An aspartate on a helix offers a negative charge beside a loop whose backbone is open to hydrogen bonding. This is our site, on a bacterial CBS domain-containing protein, and our binder is a nanobody.

The target: MDVQEIMTPNPYCLNITDTIQHAAQEMKQHNIGVLPVCAGDTLAGIITDRDIVLGCVASGSLPGQCLVKEYMTANPFNVSPQTNIEEALQVMSREQIRRLCVIQNGHVVGMLSLGDLVQHLPNDSRISQALAQISEPVRGQLPVGVA

The starting nanobody: QVQLQESGGGLVQAGGSLTLSCAVSGLTSSIGLMGWFRQAPGKEREFVAAILWDVPVTYYTDSVKGRFTISRDNAKNTVFLQMNSLKPEDTAVYYCAAIRKGYIKYDYLESDYNYWGQGTQVTVSS

Every structure here is computed, and every outcome is inferred from a model's assessment of the interface, with nothing measured. Residues are numbered sequentially along each chain, without an antibody numbering scheme.

The aspartate is the target's Asp51, and the loop includes its Thr73 through Phe77. The nanobody reaches them mainly with CDR3, while CDR2 lies around the target's Lys69. We compare each mutant with the incumbent, the best design so far.

## Mutant 1

We begin with glycine in place of Thr58, arginine in place of Lys105 and serine in place of Asp112. In CDR2, Thr58 makes a backbone hydrogen bond to the target's Lys69. In CDR3, Lys105 forms a salt bridge with the target's Asp51, hydrogen-bonds to the backbone of its Tyr71 and rests against Thr73, while Asp112 has no regular partner.

The modelled interaction gets far weaker, and no reliable pose emerges. Arginine keeps the charge but may fit poorly, and glycine may loosen CDR2; we cannot separate these effects.

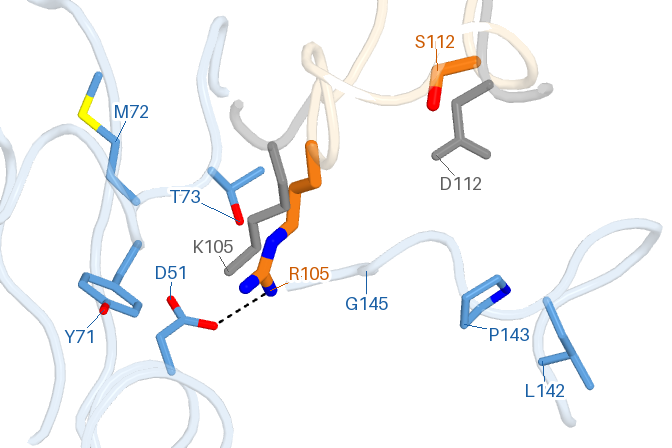
Arginine in place of Lys105 and serine in place of Asp112, with target Asp51, Tyr71 and Thr73; old side chains are gray, new ones orange and target residues blue. Each close-up shows one of several predicted models, with close polar atoms joined by dashes; some don't hold up in repeat predictions, and the text doesn't count them.

## Mutant 2

Here we have arginine in place of Leu52, leucine in place of Val57 and alanine in place of Tyr103. In CDR2, Leu52 touches the target's Ala74, and Val57 its Ile16 and Lys69. Tyr103, in CDR3, spreads over the target's Thr73, Phe77, Ile97 and Leu142.

This ranks far worse, with no dependable placement. A long, charged arginine could be awkward against alanine, though any of the three might be responsible.

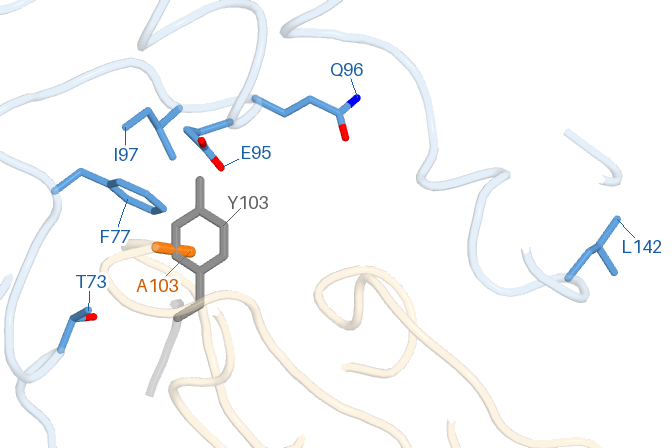
Alanine in place of Tyr103, with target Thr73, Phe77, Ile97 and Leu142.

## Mutant 3

Now take aspartate in place of Tyr103, proline in place of Asp107 and glutamate in place of Asp112, all in CDR3. Only the tyrosine has lasting contacts, on that largely hydrophobic patch.

The combination is predicted to boost binding and becomes the incumbent. Asp103 keeps the target's Thr73 and Phe77, while Pro107 and Glu112 find no steady partners. A backbone hydrogen bond to the target's Asn75 passes from the nanobody's Gly32 to Gly102, and Val55 and Val57 shed some contact. Proline might steady the loop, but no single replacement can claim the gain.

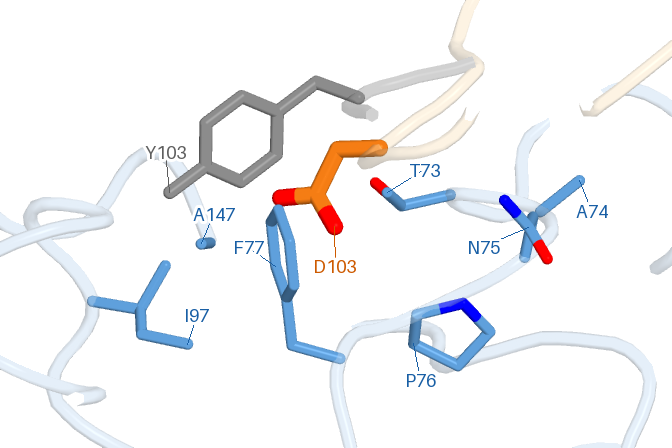
Aspartate in place of Tyr103, with target Thr73, Phe77 and Ile97.

## Mutant 4

We put tyrosine back in place of Asp103, which touches the target's Thr73 and Phe77.

The ranking holds about level, so Asp103 stays. The ring also reaches the target's Asn75, Pro76 and Ile97, but the nanobody loses Gly102's hydrogen bond and Ile104's packing. This suggests the earlier gain owes more to Pro107, Glu112 or both.

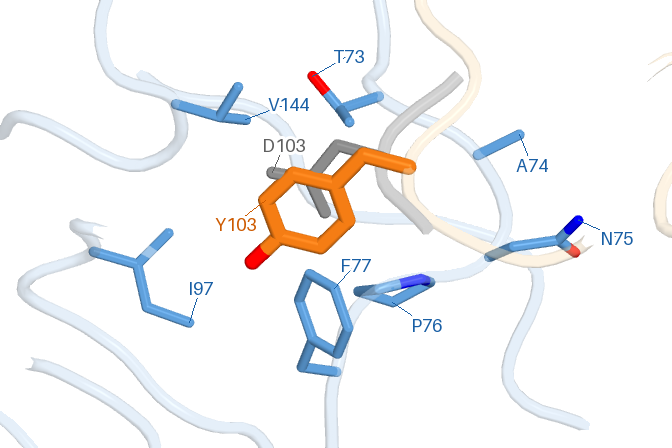
Tyrosine in place of Asp103, with target Thr73, Pro76, Phe77 and Ile97.

## Mutant 5

Next come phenylalanine in place of Val57, glutamate in place of Tyr59 and glutamine in place of Gly102. Val57 touches the target's Ile16, Tyr59 in CDR2 hydrogen-bonds to the backbone of its Lys69, and Gly102 bonds to its Asn75.

Predicted binding falls sharply, and the pose is uncertain. Added bulk at 57 or 102, or losing the tyrosine, could each explain it.

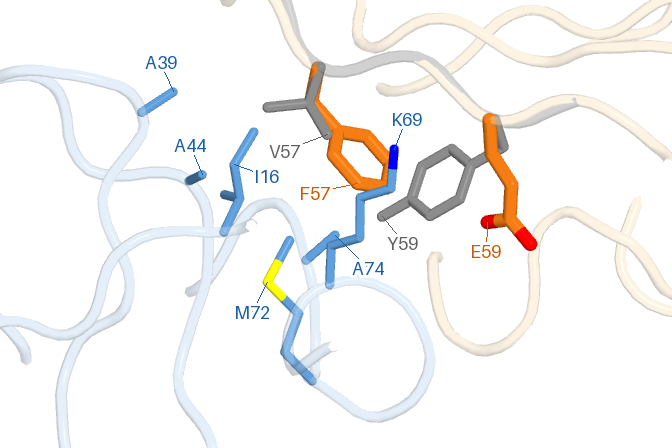
Phenylalanine in place of Val57 and glutamate in place of Tyr59, laid onto the earlier pose, with target Ile16 and Lys69.

## Mutant 6

Consider isoleucine in place of Leu52, phenylalanine in place of Tyr59 and alanine in place of Asp103. The outgoing residues meet the target at Ala74, the Lys69 backbone, and Thr73 with Phe77, respectively.

The mutant ranks worse. Ile52 only grazes the target, Ala103 retains just Phe77, and the nanobody's Gly102 and Ile104 let go of Asn75. Phe59 leans on Lys69 but lacks the hydroxyl for a hydrogen bond, one plausible cost among several.

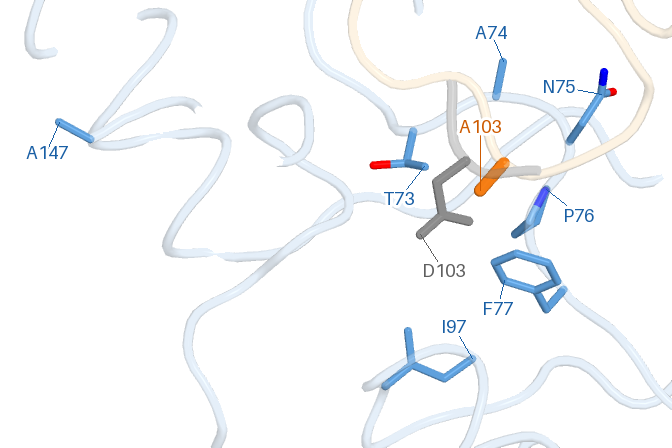
Alanine in place of Asp103, with target Thr73, Asn75 and Phe77.

## Mutant 7

We try phenylalanine in place of Tyr106, a CDR3 residue with no consistent target contact.

The modelled interaction is essentially unchanged, and the incumbent stays. Phenylalanine finds no partner either, so the hydroxyl seems dispensable.

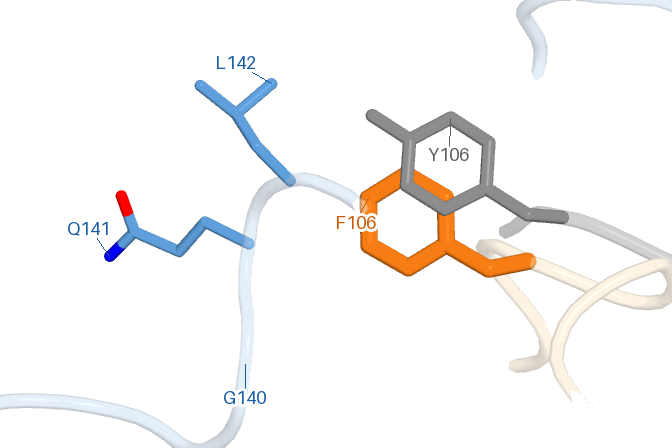
Phenylalanine in place of Tyr106, with target Gly140, Gln141 and Leu142.

## Mutant 8

What about serine in place of Lys105, which engages the target's Asp51, Tyr71 and Thr73?

This alone is predicted to diminish binding greatly, leaving no trustworthy pose. Serine has neither the reach nor the charge for the salt bridge, which points to the lysine as an anchor.

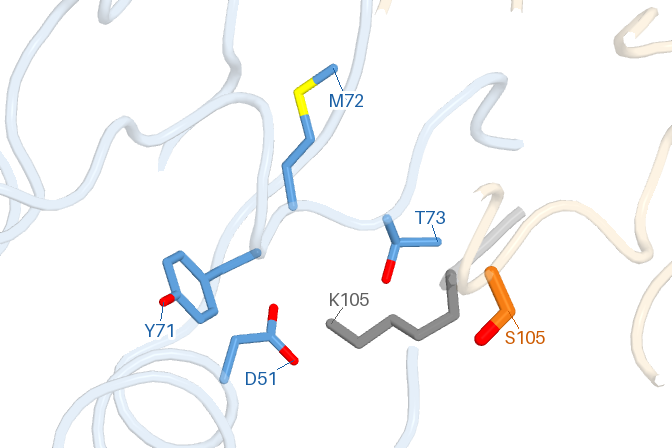
Serine in place of Lys105, laid onto the earlier pose, with target Asp51, Tyr71 and Thr73.

## Mutant 9

Back in CDR2, we have proline in place of Tyr59, the hydrogen-bond donor to the target's Lys69 backbone.

It ranks far worse, and the model cannot settle on a pose. Proline cannot supply that bond and may also distort the nanobody's backbone.

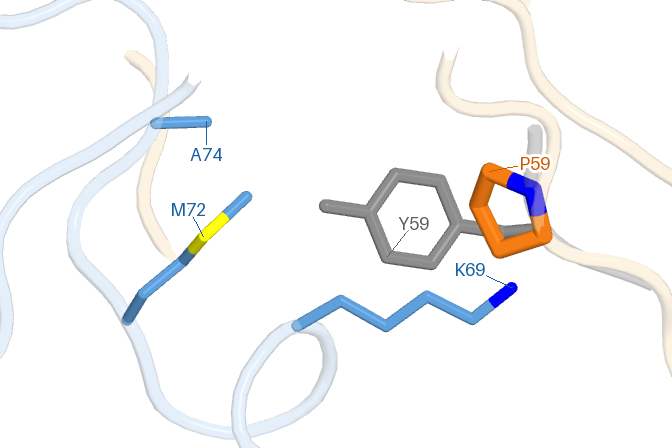
Proline in place of Tyr59, laid onto the earlier pose, with target Lys69, Met72 and Ala74.

## Mutant 10

Now we put methionine in place of Ile104. This CDR3 residue hydrogen-bonds backbone to backbone with the target's Ala74 and lies against Ala74 and Asn75.

The modelled interaction gets much weaker. Methionine keeps those contacts, so they don't explain the drop. The nanobody's Asp54 gains a hydrogen bond to Asn75, but Gly102 loses its own and Asp103 leaves Thr73 and Phe77. Perhaps isoleucine's shape holds the neighboring loop in position.

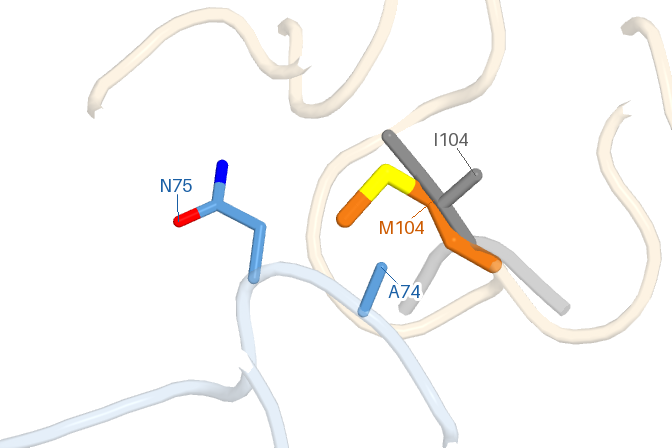
Methionine in place of Ile104, with target Ala74 and Asn75.

## Mutant 11

This mutant has glycine in place of Leu52, methionine in place of Gly102 and leucine in place of Lys105. The original residues contact the target's Ala74, its Asn75, and the area around its Asp51, respectively.

The ranking drops steeply, with no credible pose. Given the serine result, losing the lysine's charge may be enough, although the other replacements could contribute.

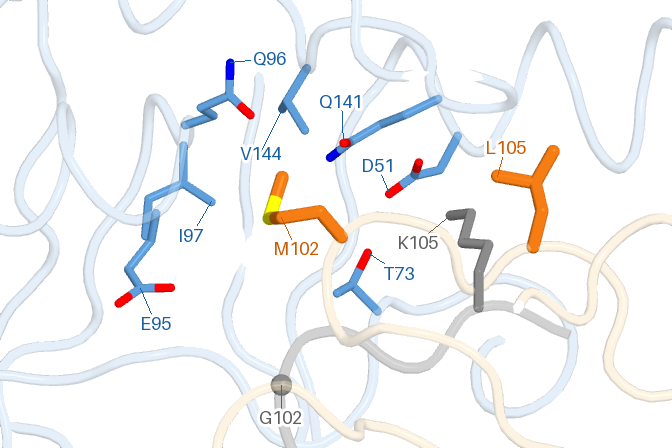
Leucine in place of Lys105 and methionine in place of Gly102, with target Asp51, Thr73 and Ile97.

## Mutant 12

We turn to serine in place of Asp103, which sits against the target's Thr73 and Phe77.

The modelled interaction gets stronger, and Ser103 is carried forward. It touches only Phe77. The hydrogen bond to Asn75 returns from the nanobody's Gly102 to Gly32, and Ile104 loses its packing. These contacts give no clear reason for the gain, but a small, neutral side chain may sit more easily here than either a charge or a large ring.

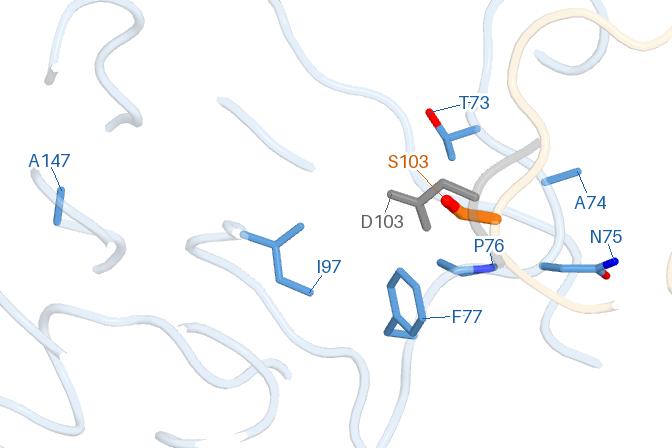
Serine in place of Asp103, with target Thr73, Asn75 and Phe77.

## Mutant 13

Next is asparagine in place of Ile104, which still has its backbone bond to the target's Ala74.

Predicted binding diminishes drastically, and no pose is convincing. Asparagine could in principle make the same backbone bond, so, as with methionine, we suspect the side chain shapes the loop.

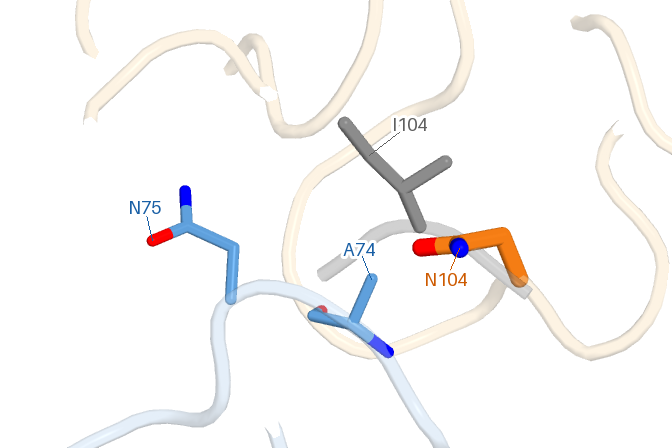
Asparagine in place of Ile104, with target Ala74 and Asn75.

## Mutant 14

Further along CDR3, we try arginine in place of Tyr108, which has no sustained contact with the target.

It ranks better and takes over as incumbent. Arg108 forms a salt bridge with the target's Glu70. A long, positive side chain reaching an acid that tyrosine left unpaired is the likely reason.

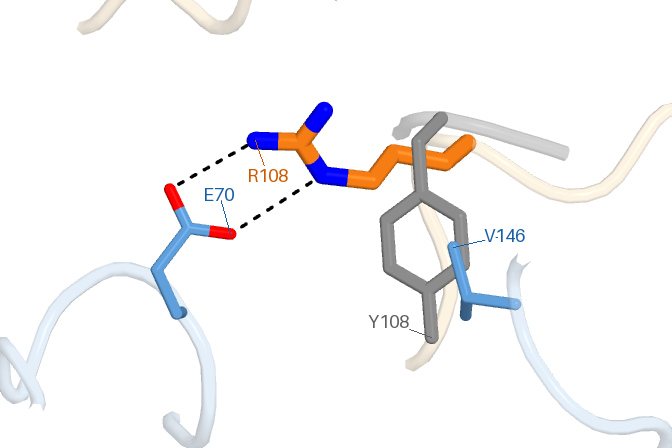
Arginine in place of Tyr108, with target Glu70 and Val146.

## Mutant 15

Here is tryptophan in place of Tyr106, which now just brushes the target's Val146.

Predicted binding hardly moves, and we keep the tyrosine. The larger ring makes no persistent contact, consistent with a peripheral position.

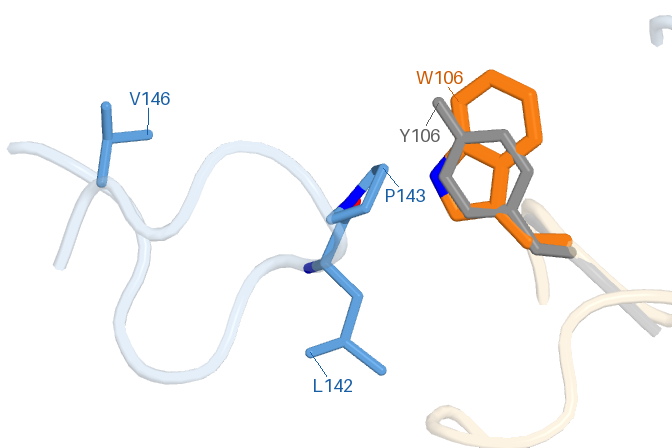
Tryptophan in place of Tyr106, with target Leu142, Pro143 and Val146.

## Mutant 16

Take aspartate in place of Tyr59, which bonds to the target's Lys69 backbone and rests against Lys69 and Glu70.

The modelled interaction becomes far weaker. Asp59 has no stable contact. It is probably too short, and brings a negative charge near Glu70; like proline, it supplies neither ring nor hydroxyl.

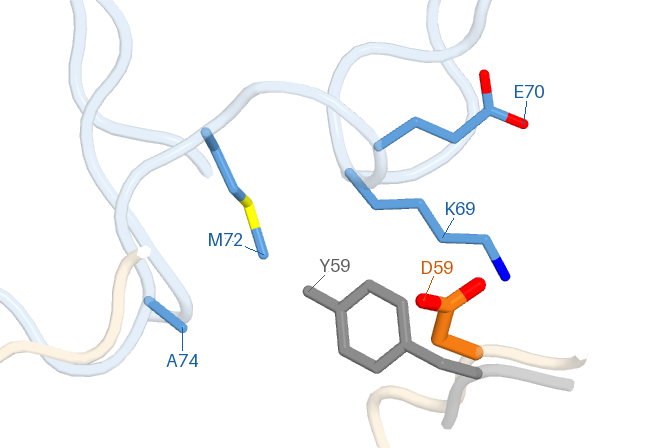
Aspartate in place of Tyr59, with target Lys69 and Glu70.

## Mutant 17

We now test isoleucine in place of Leu52 by itself, where leucine meets the target's Ala74.

This is predicted to diminish binding. Isoleucine merely skims Ala74 and Asn75, suggesting that branching closer to the backbone spoils the fit. It may account for some of the loss in mutant 6.

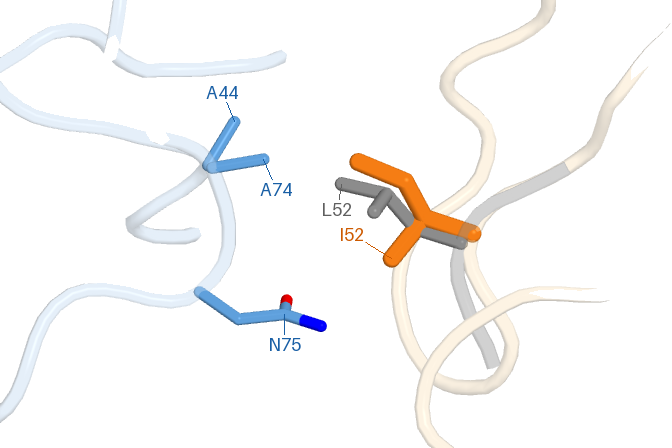
Isoleucine in place of Leu52, with target Ala44, Ala74 and Asn75.

## Mutant 18

We combine isoleucine in place of Thr58, isoleucine in place of Tyr59 and valine in place of Ile104. Thr58 and Tyr59 hydrogen-bond to the target's Lys69, and Ile104 to its Ala74.

The mutant ranks far worse, without a well-defined pose. Positions 59 and 104 have each proved sensitive alone, so either could be at fault, and position 58 is not cleared.

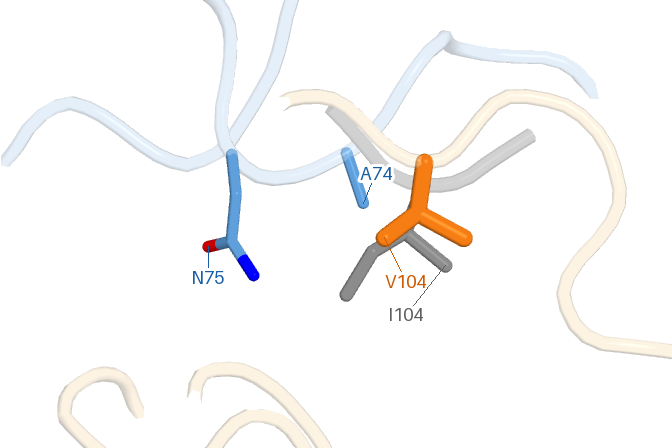
Valine in place of Ile104, with target Ala74 and Asn75.

## What the target wants

The best design is mutant 14: QVQLQESGGGLVQAGGSLTLSCAVSGLTSSIGLMGWFRQAPGKEREFVAAILWDVPVTYYTDSVKGRFTISRDNAKNTVFLQMNSLKPEDTAVYYCAAIRKGSIKYPRLESEYNYWGQGTQVTVSS

It differs from the start by Ser103, Pro107, Arg108 and Glu112. It ranks far better, though its predicted interface is only moderately confident.

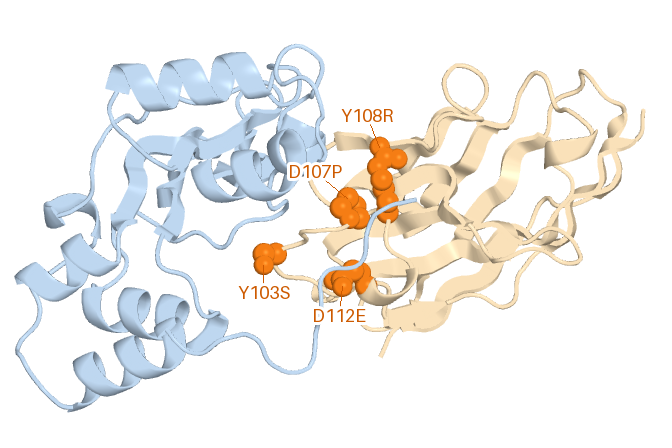
The whole final complex, with the target pale blue, the nanobody pale orange and the side chains that differ from the start as orange spheres.

The predictions favor positive side chains facing the target's acids: lysine at nanobody position 105 for Asp51, and arginine at 108 for Glu70. They favor tyrosine at 59, with its ring against the target's Lys69 and Glu70 and its hydroxyl available to the Lys69 backbone. At the target's Ala74, they prefer leucine at 52 and isoleucine at 104, whose backbone makes the hydrogen bond. Beside the target's Phe77, a small serine at 103 does well.

The nanobody's Gly32, Val55, Val57 and Thr58 complete the interface, though none is tested alone. Pro107 and Glu112 are worth keeping together, and position 106 accepts each aromatic tried.

The predictions argue against removing the charge at 105, giving up the tyrosine at 59, or assuming that one hydrophobic side chain can stand in for another at 52 or 104.